# Substitutions in a minibinder against a Paenibacillus helix-turn-helix domain

A target tyrosine stood out at this site, offering the binder both a ring to lean on and a hydrogen bond. It belongs to a Paenibacillus protein containing a helix-turn-helix conjugative transposon-like domain. Nothing here was measured; every structure and outcome is a prediction.

Target: MEAQKLAVSLSEDQFVNLLHMVQQHGDQAAMLELLHYYEEDMKHLSKYLRMPYEDAMQTLRTELLELVTTGLAE

Starting binder: SYREALERTIAHARGAMERFGVRDGRIHEIFDTILENPGDLEIVNEQLRAFRDTLRRQGPNMPAYFYVIALFFLRVLQMRVRDEARERAAQ

The two are predicted to dock like this:
Amino acid sequence: MEAQKLAVSLSEDQFVNLLHMVQQHGDQAAMLELLHYYEEDMKHLSKYLRMPYEDAMQTLRTELLELVTTGLAE
Amino acid sequence: SYREALERTIAHARGAMERFGVRDGRIHEIFDTILENPGDLEIVNEQLRAFRDTLRRQGPNMPAYFYVIALFFLRVLQMRVRDEARERAAQ
Repeated sequence: MEAQKLAVSLSEDQFVNLLHMVQQHGDQAAMLELLHYYEEDMKHLSKYLRMPYEDAMQTLRTELLELVTTGLAE
Repeated sequence: SYREALERTIAHARGAMERFGVRDGRIHEIFDTILENPGDLEIVNEQLRAFRDTLRRQGPNMPAYFYVIALFFLRVLQMRVRDEARERAAQ
């Protein structure tokens, strides 16, 4: 609930700028902020994967970063 | 269980659609078909491809946060279906 409220409070423009910083500049701080922003959603989704929690979280983090850096542009 | 994972992931996805004001009847129909046929992996995989195609077509018209999380829901569902298919093959 709290993570969702935090995520909803971020404006579309702020979110798009964050994506831009990652995609155009490889900004590591922006990457970490994206991971933080999705952390609660990833924790919920990790429960639906058949793997240990830490492996599930690493899989989801890797997938998110891949989607942000390649999938959106394509 | 596999069916519970589908149900919970889809419920989470519908909640996200509501939160971000995404009113796409095609996506809801896709989810309905999956939940009506969870044991038929061919039908579920077909619907997941339709979900991807829908997201690709409508992505520019969606809030960017939702588009990213929707692709994420797709990948989670794909992973679960693949795990279920492997489990059935090993039995």

The 91-residue binder laid helices 1 and 4 against a mostly helical target surface. This design was the first baseline, meaning the best so far, on which each mutant was built and against which it was judged.

## A5K

Binder A5, in helix 1, rested against target Y48. Checked in silico, A5K looked like a downgrade. The mutant could not be placed reliably on the target, so I can only suspect that a long, charged side chain fitted poorly there.

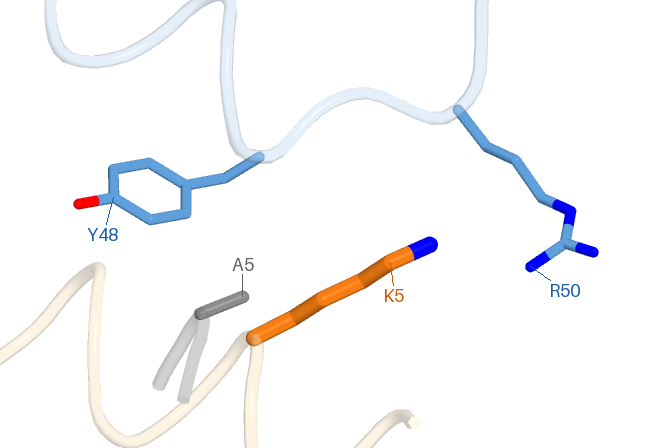
A5K near target Y48 and R50, with the old side chain gray, the new one orange and target residues blue. Only one of the repeated predictions is pictured each time, with dashes for its possible hydrogen bonds; only those that persist from model to model count as bonds in the text.

## F72Q

Binder F72, in helix 4, sat among target M42, L45, L60, L64 and L67. F72Q left the predicted hold looser than the baseline's. No dependable pose emerged, but a polar amide would be a poor replacement for a ring in so hydrophobic a pocket.

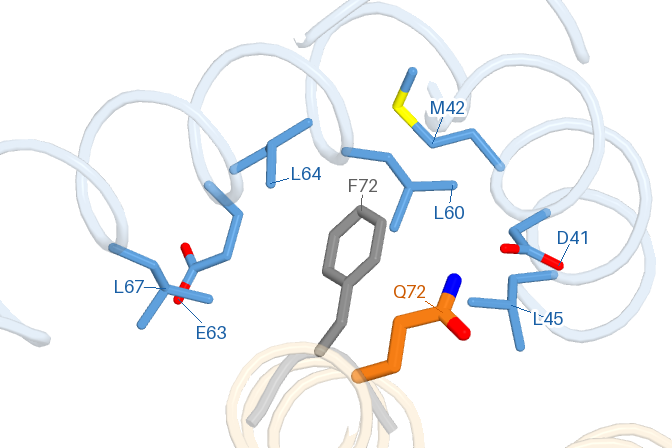
F72Q laid onto the earlier design's pose, among target M42, L45, L60, L64 and L67.

## D83P

Binder D83, late in helix 4, only grazed target R50. The computed outcome of D83P was a loss of binding. The mutant's placement was uncertain; with so little contact at stake, proline probably acted by disturbing the helix.

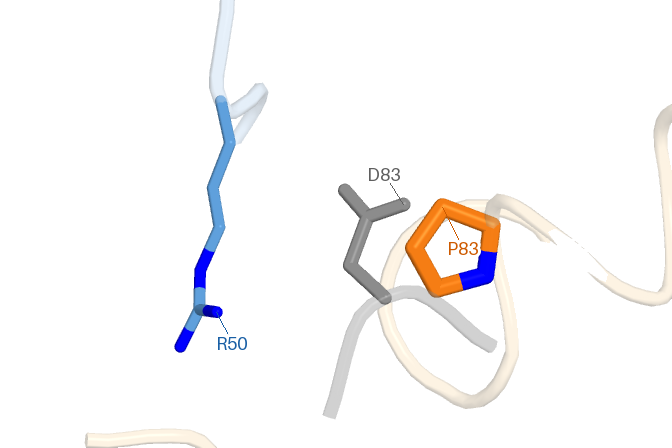
D83P beside target R50.

## R8V

Binder R8, in helix 1, lay against target Y48. R8V left modelled binding about as it was. Valine still met Y48, suggesting that the charge was dispensable, though binder H12 lost its hydrogen bond to target D41.

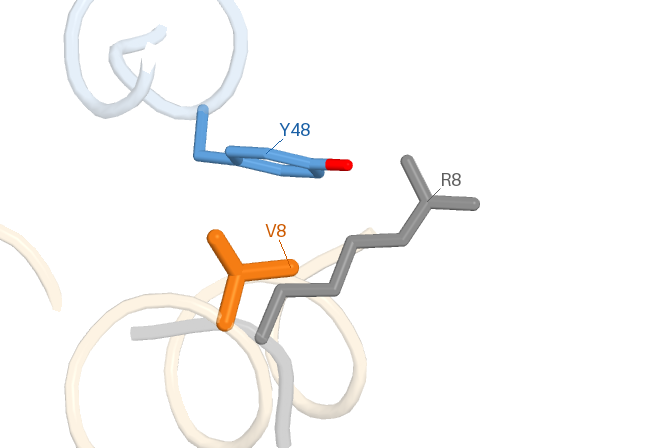
R8V beside target Y48.

## D83S

Serine next replaced binder D83, at the edge of target R50. D83S was expected to leave affinity essentially intact. Serine brushed R50 just as lightly, so the carboxylate apparently contributed little.

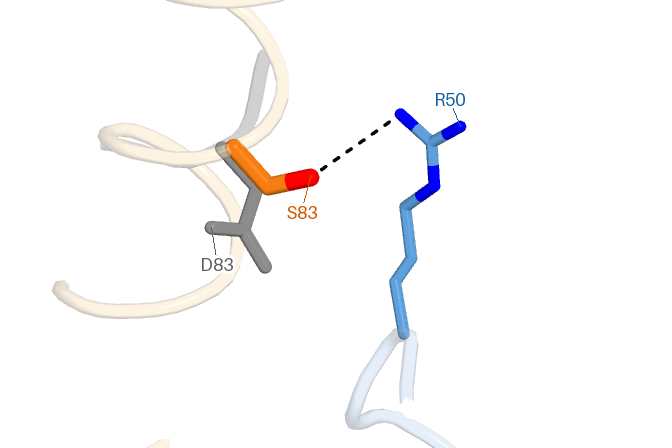
D83S beside target R50.

## F72Y

This substitution added a hydroxyl to binder F72, amid the target's leucines and M42. In silico, F72Y looked like a step down. The complex was too uncertain to read, but together with F72Q the result suggested that the pocket disfavored polar groups, even on an aromatic ring.

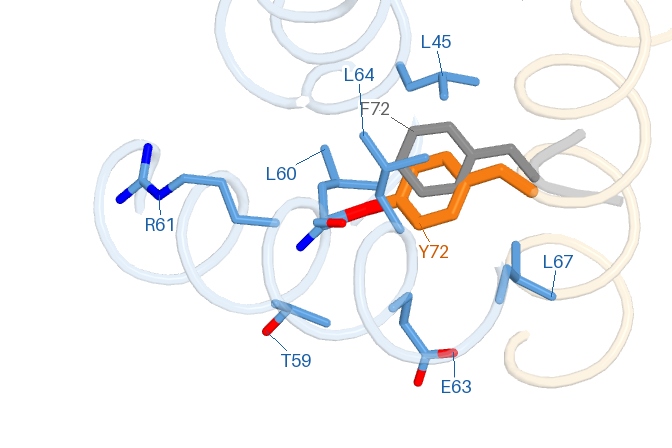
F72Y among target L45, T59, L60, E63, L64 and L67.

## V68L

Binder V68, in helix 4, touched target Y38. V68L loosened the predicted grip. No trustworthy arrangement was found, leaving open whether leucine's branched end was awkward to accommodate.

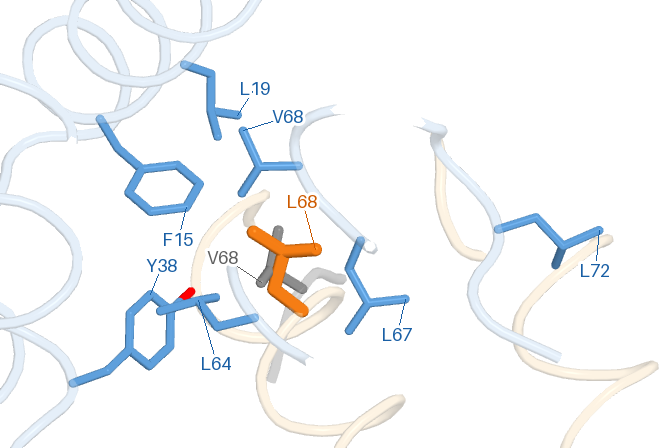
V68L among target F15, L19, Y38 and L67.

## V68M

Methionine then replaced the same binder valine beside target Y38. The result was no real change in computed binding. M68 reached target F15, Y38, L67 and L72, while binder F72 lost target L60. Perhaps the flexible chain fitted, but at its neighbor's expense.

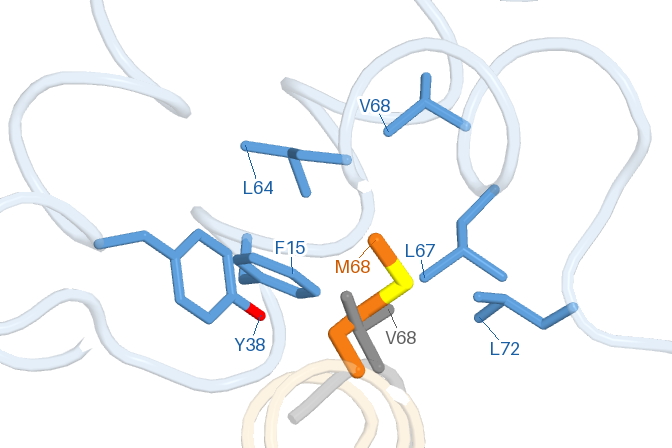
V68M among target F15, Y38, L67 and L72.

## P63K

Binder P63, in the loop before helix 4, scarcely reached target E12. What P63K did to predicted binding was weaken it. There was no reliable pose to inspect. Proline may have shaped the entry into the helix, a role worth more than a positive charge near E12.

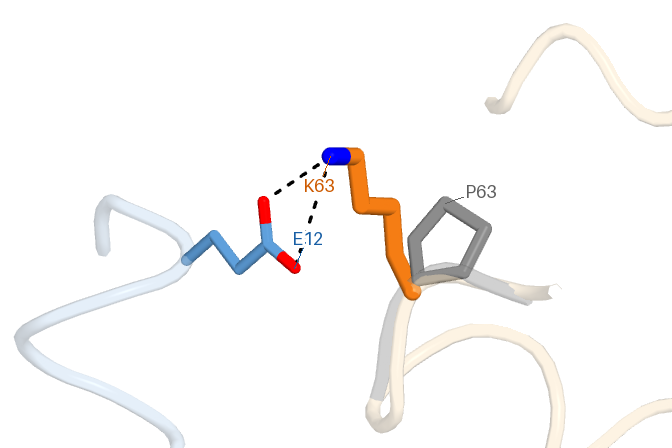
P63K beside target E12.

## L71R

Binder L71, in helix 4, leaned on target L67 and L72. L71R was expected to raise affinity and became the baseline. Arginine kept the L67 contact and formed a salt bridge with target E74, plus a hydrogen bond to its backbone. Its stem seemingly did part of leucine's job while its tip reached the acidic chain end.

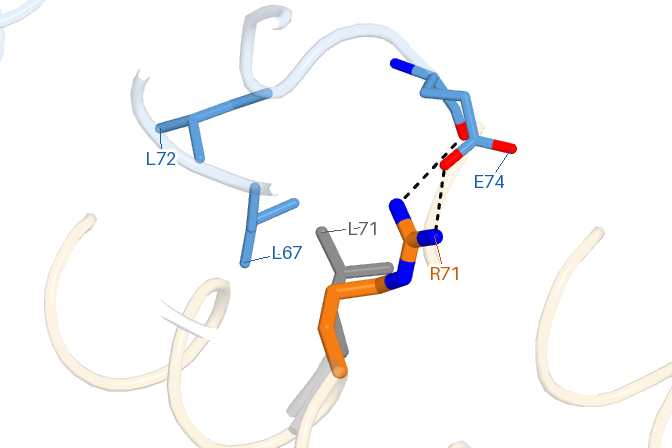
L71R with target L67, L72 and E74.

## D83K

Lysine replaced binder D83, which still only skimmed target R50. Checked computationally, D83K looked like a large downgrade. The mutant had no convincing placement. Since neutral serine had been tolerated, repulsion from R50 seemed likelier than any need for aspartate.

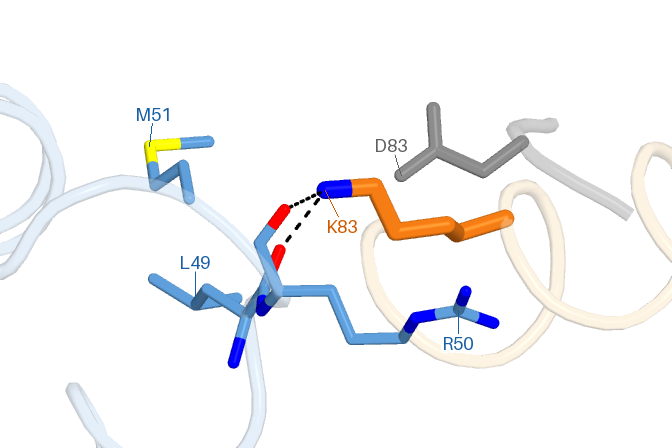
D83K near target L49, R50 and M51.

## E87Q

Binder E87, near the end of helix 4, lay against target R50 in a salt bridge. E87Q left the modelled hold much as it was and was not kept. Glutamine hardly met R50, and binder Y65 lost its contact with target F15 and its backbone hydrogen bond to target Y38. In possible compensation, binder V68 reached F15 and binder R71 paired with target E63.

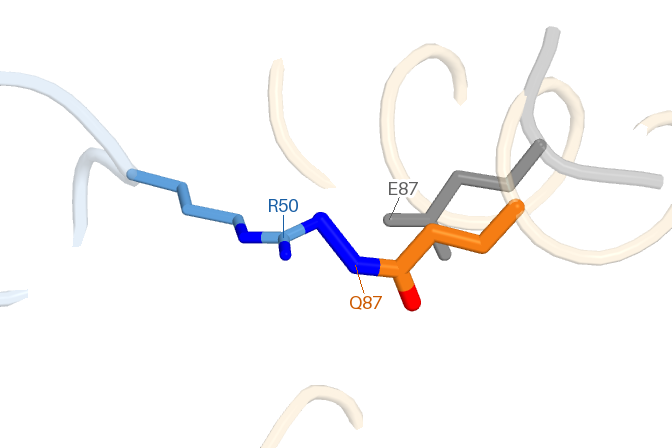
E87Q beside target R50.

## I69L

Binder I69, in helix 4, contacted target Y38 and D41. The outcome of I69L was a predicted gain in binding, and it joined L71R in the baseline. Leucine retained only D41, while binder H12 gained target L45. Those small shifts did not clearly explain the improvement.

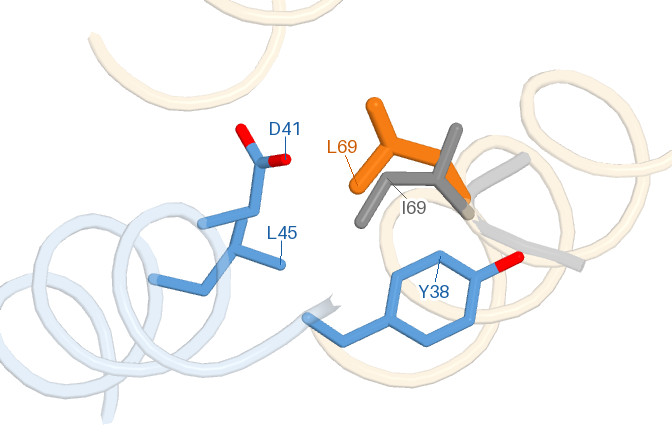
I69L with target Y38, D41 and L45.

## Y65A

Binder Y65, early in helix 4, lay against target Y37 and Y38. It hydrogen-bonded to target D41 and the Y37 backbone, and through its own backbone to Y38. Y65A strengthened computed binding and was carried forward. Alanine kept the bond to Y38 and nestled against target F15 and Y37, while binder L69 now reached Y38. Removing the ring may have let the helix seat better, outweighing the lost hydrogen bonds.

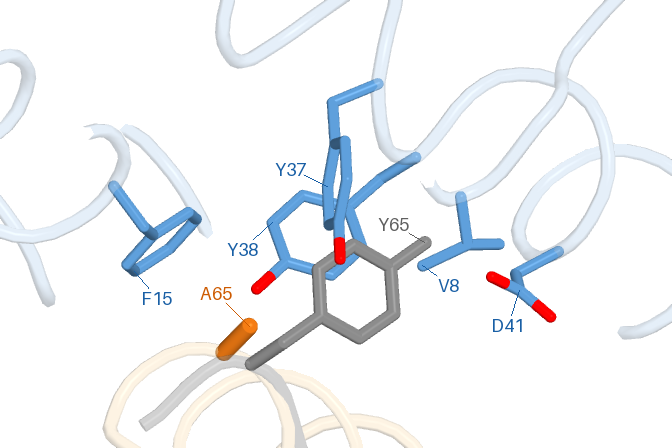
Y65A among target F15, Y37, Y38 and D41.

## R8G

This mutant removed the side chain of binder R8, which rested on target Y48. R8G was expected to leave affinity about the same, so arginine stayed. Glycine made only glancing contact with Y48. Elsewhere, gains and losses may have cancelled: binder T9 picked up target L45, for instance, as binder V76 let it go.

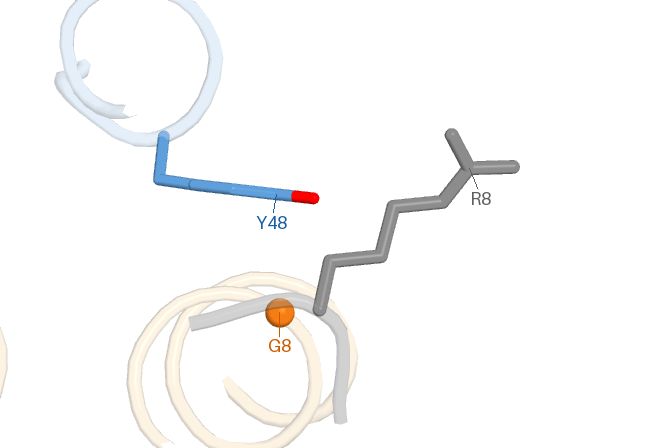
R8G beside target Y48.

## F73I

Binder F73, in helix 4, pressed against target L45. In silico, F73I looked like an upgrade, and it entered the baseline. Isoleucine scarcely reached L45, but binder V68 gained target L19, and binder R71 gained target L72 and a hydrogen bond to the backbone of target G71. Binder F72, R75 and V76 each gave up some packing. The benefit was probably indirect, with the smaller side chain letting helix 4 settle differently.

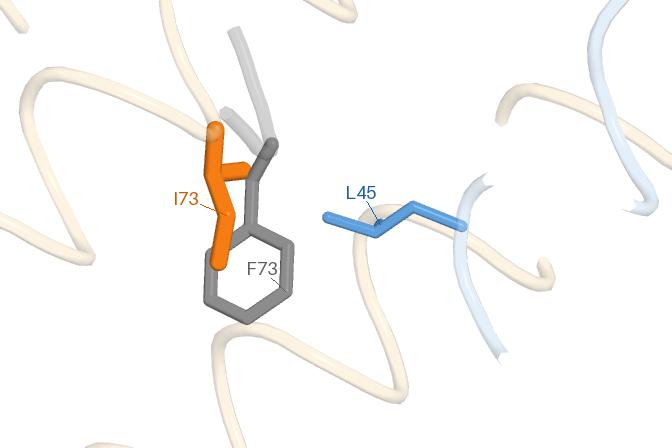
F73I beside target L45.

## V68Y

Binder V68 now sat among target F15, L19 and Y38. V68Y left the predicted hold looser, and valine stayed. Tyrosine touched the target's L19, L67 and V68 and hydrogen-bonded to its Q23, but abandoned F15 and Y38. Binder R56, Y67 and R71 lost contacts with target E74, L72 and G71, respectively, suggesting that the ring displaced the target's chain end.

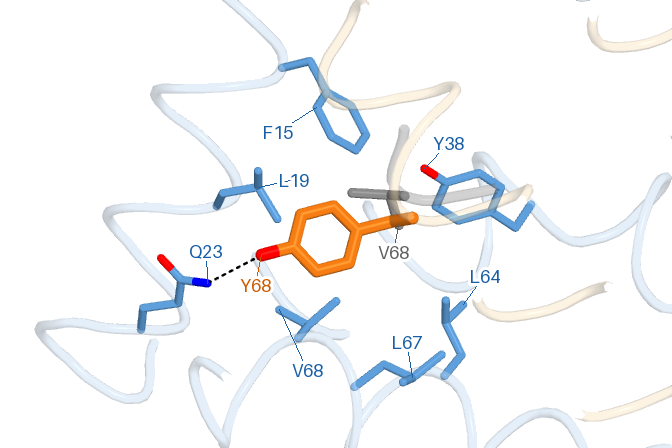
V68Y among target F15, L19, Q23, Y38 and L67.

## Y65A/I69L/L71R/F73I

The best design combined these four substitutions and was predicted to bind far better than the start.

Final binder: SYREALERTIAHARGAMERFGVRDGRIHEIFDTILENPGDLEIVNEQLRAFRDTLRRQGPNMPAAFYVLARFILRVLQMRVRDEARERAAQ

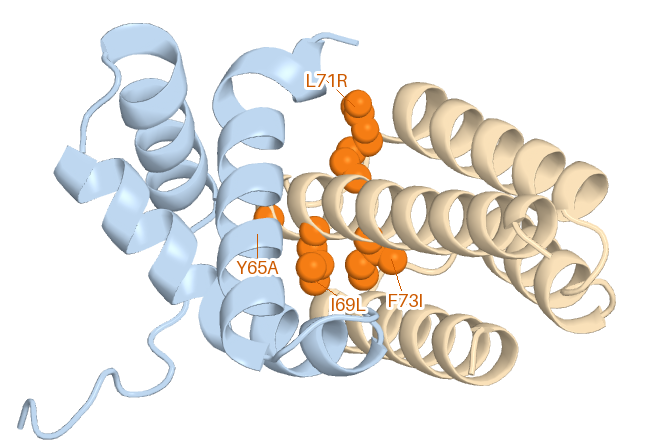
The final complex, with the target pale blue, the binder pale orange and the Y65A/I69L/L71R/F73I side chains as orange spheres.

## What this target wants from a binder

The predictions favored a hydrophobic face on helix 4, with binder F72 in the pocket lined by target M42, L45, L60 and L64, and binder V68 against target F15, L19 and Y38. Around these, fit seemed to matter more than bulk: the binder did better with alanine at 65, leucine at 69 and isoleucine at 73. Arginine was preferred at 71, where it finally lay along target L67 and L72 and bonded to the backbone of target G71.

At the rim, binder H12 and R19 met target D41, binder R75 paired with target E63, and binder E87 with target R50, although that last bridge appeared dispensable. Binder position 8 was also forgiving.

The predictions argued against polar groups at binder position 72, leucine or tyrosine at 68, and lysine in place of A5 or P63. At binder position 83 they accepted aspartate or serine, but disfavored proline and, most strongly, a lysine beside target R50.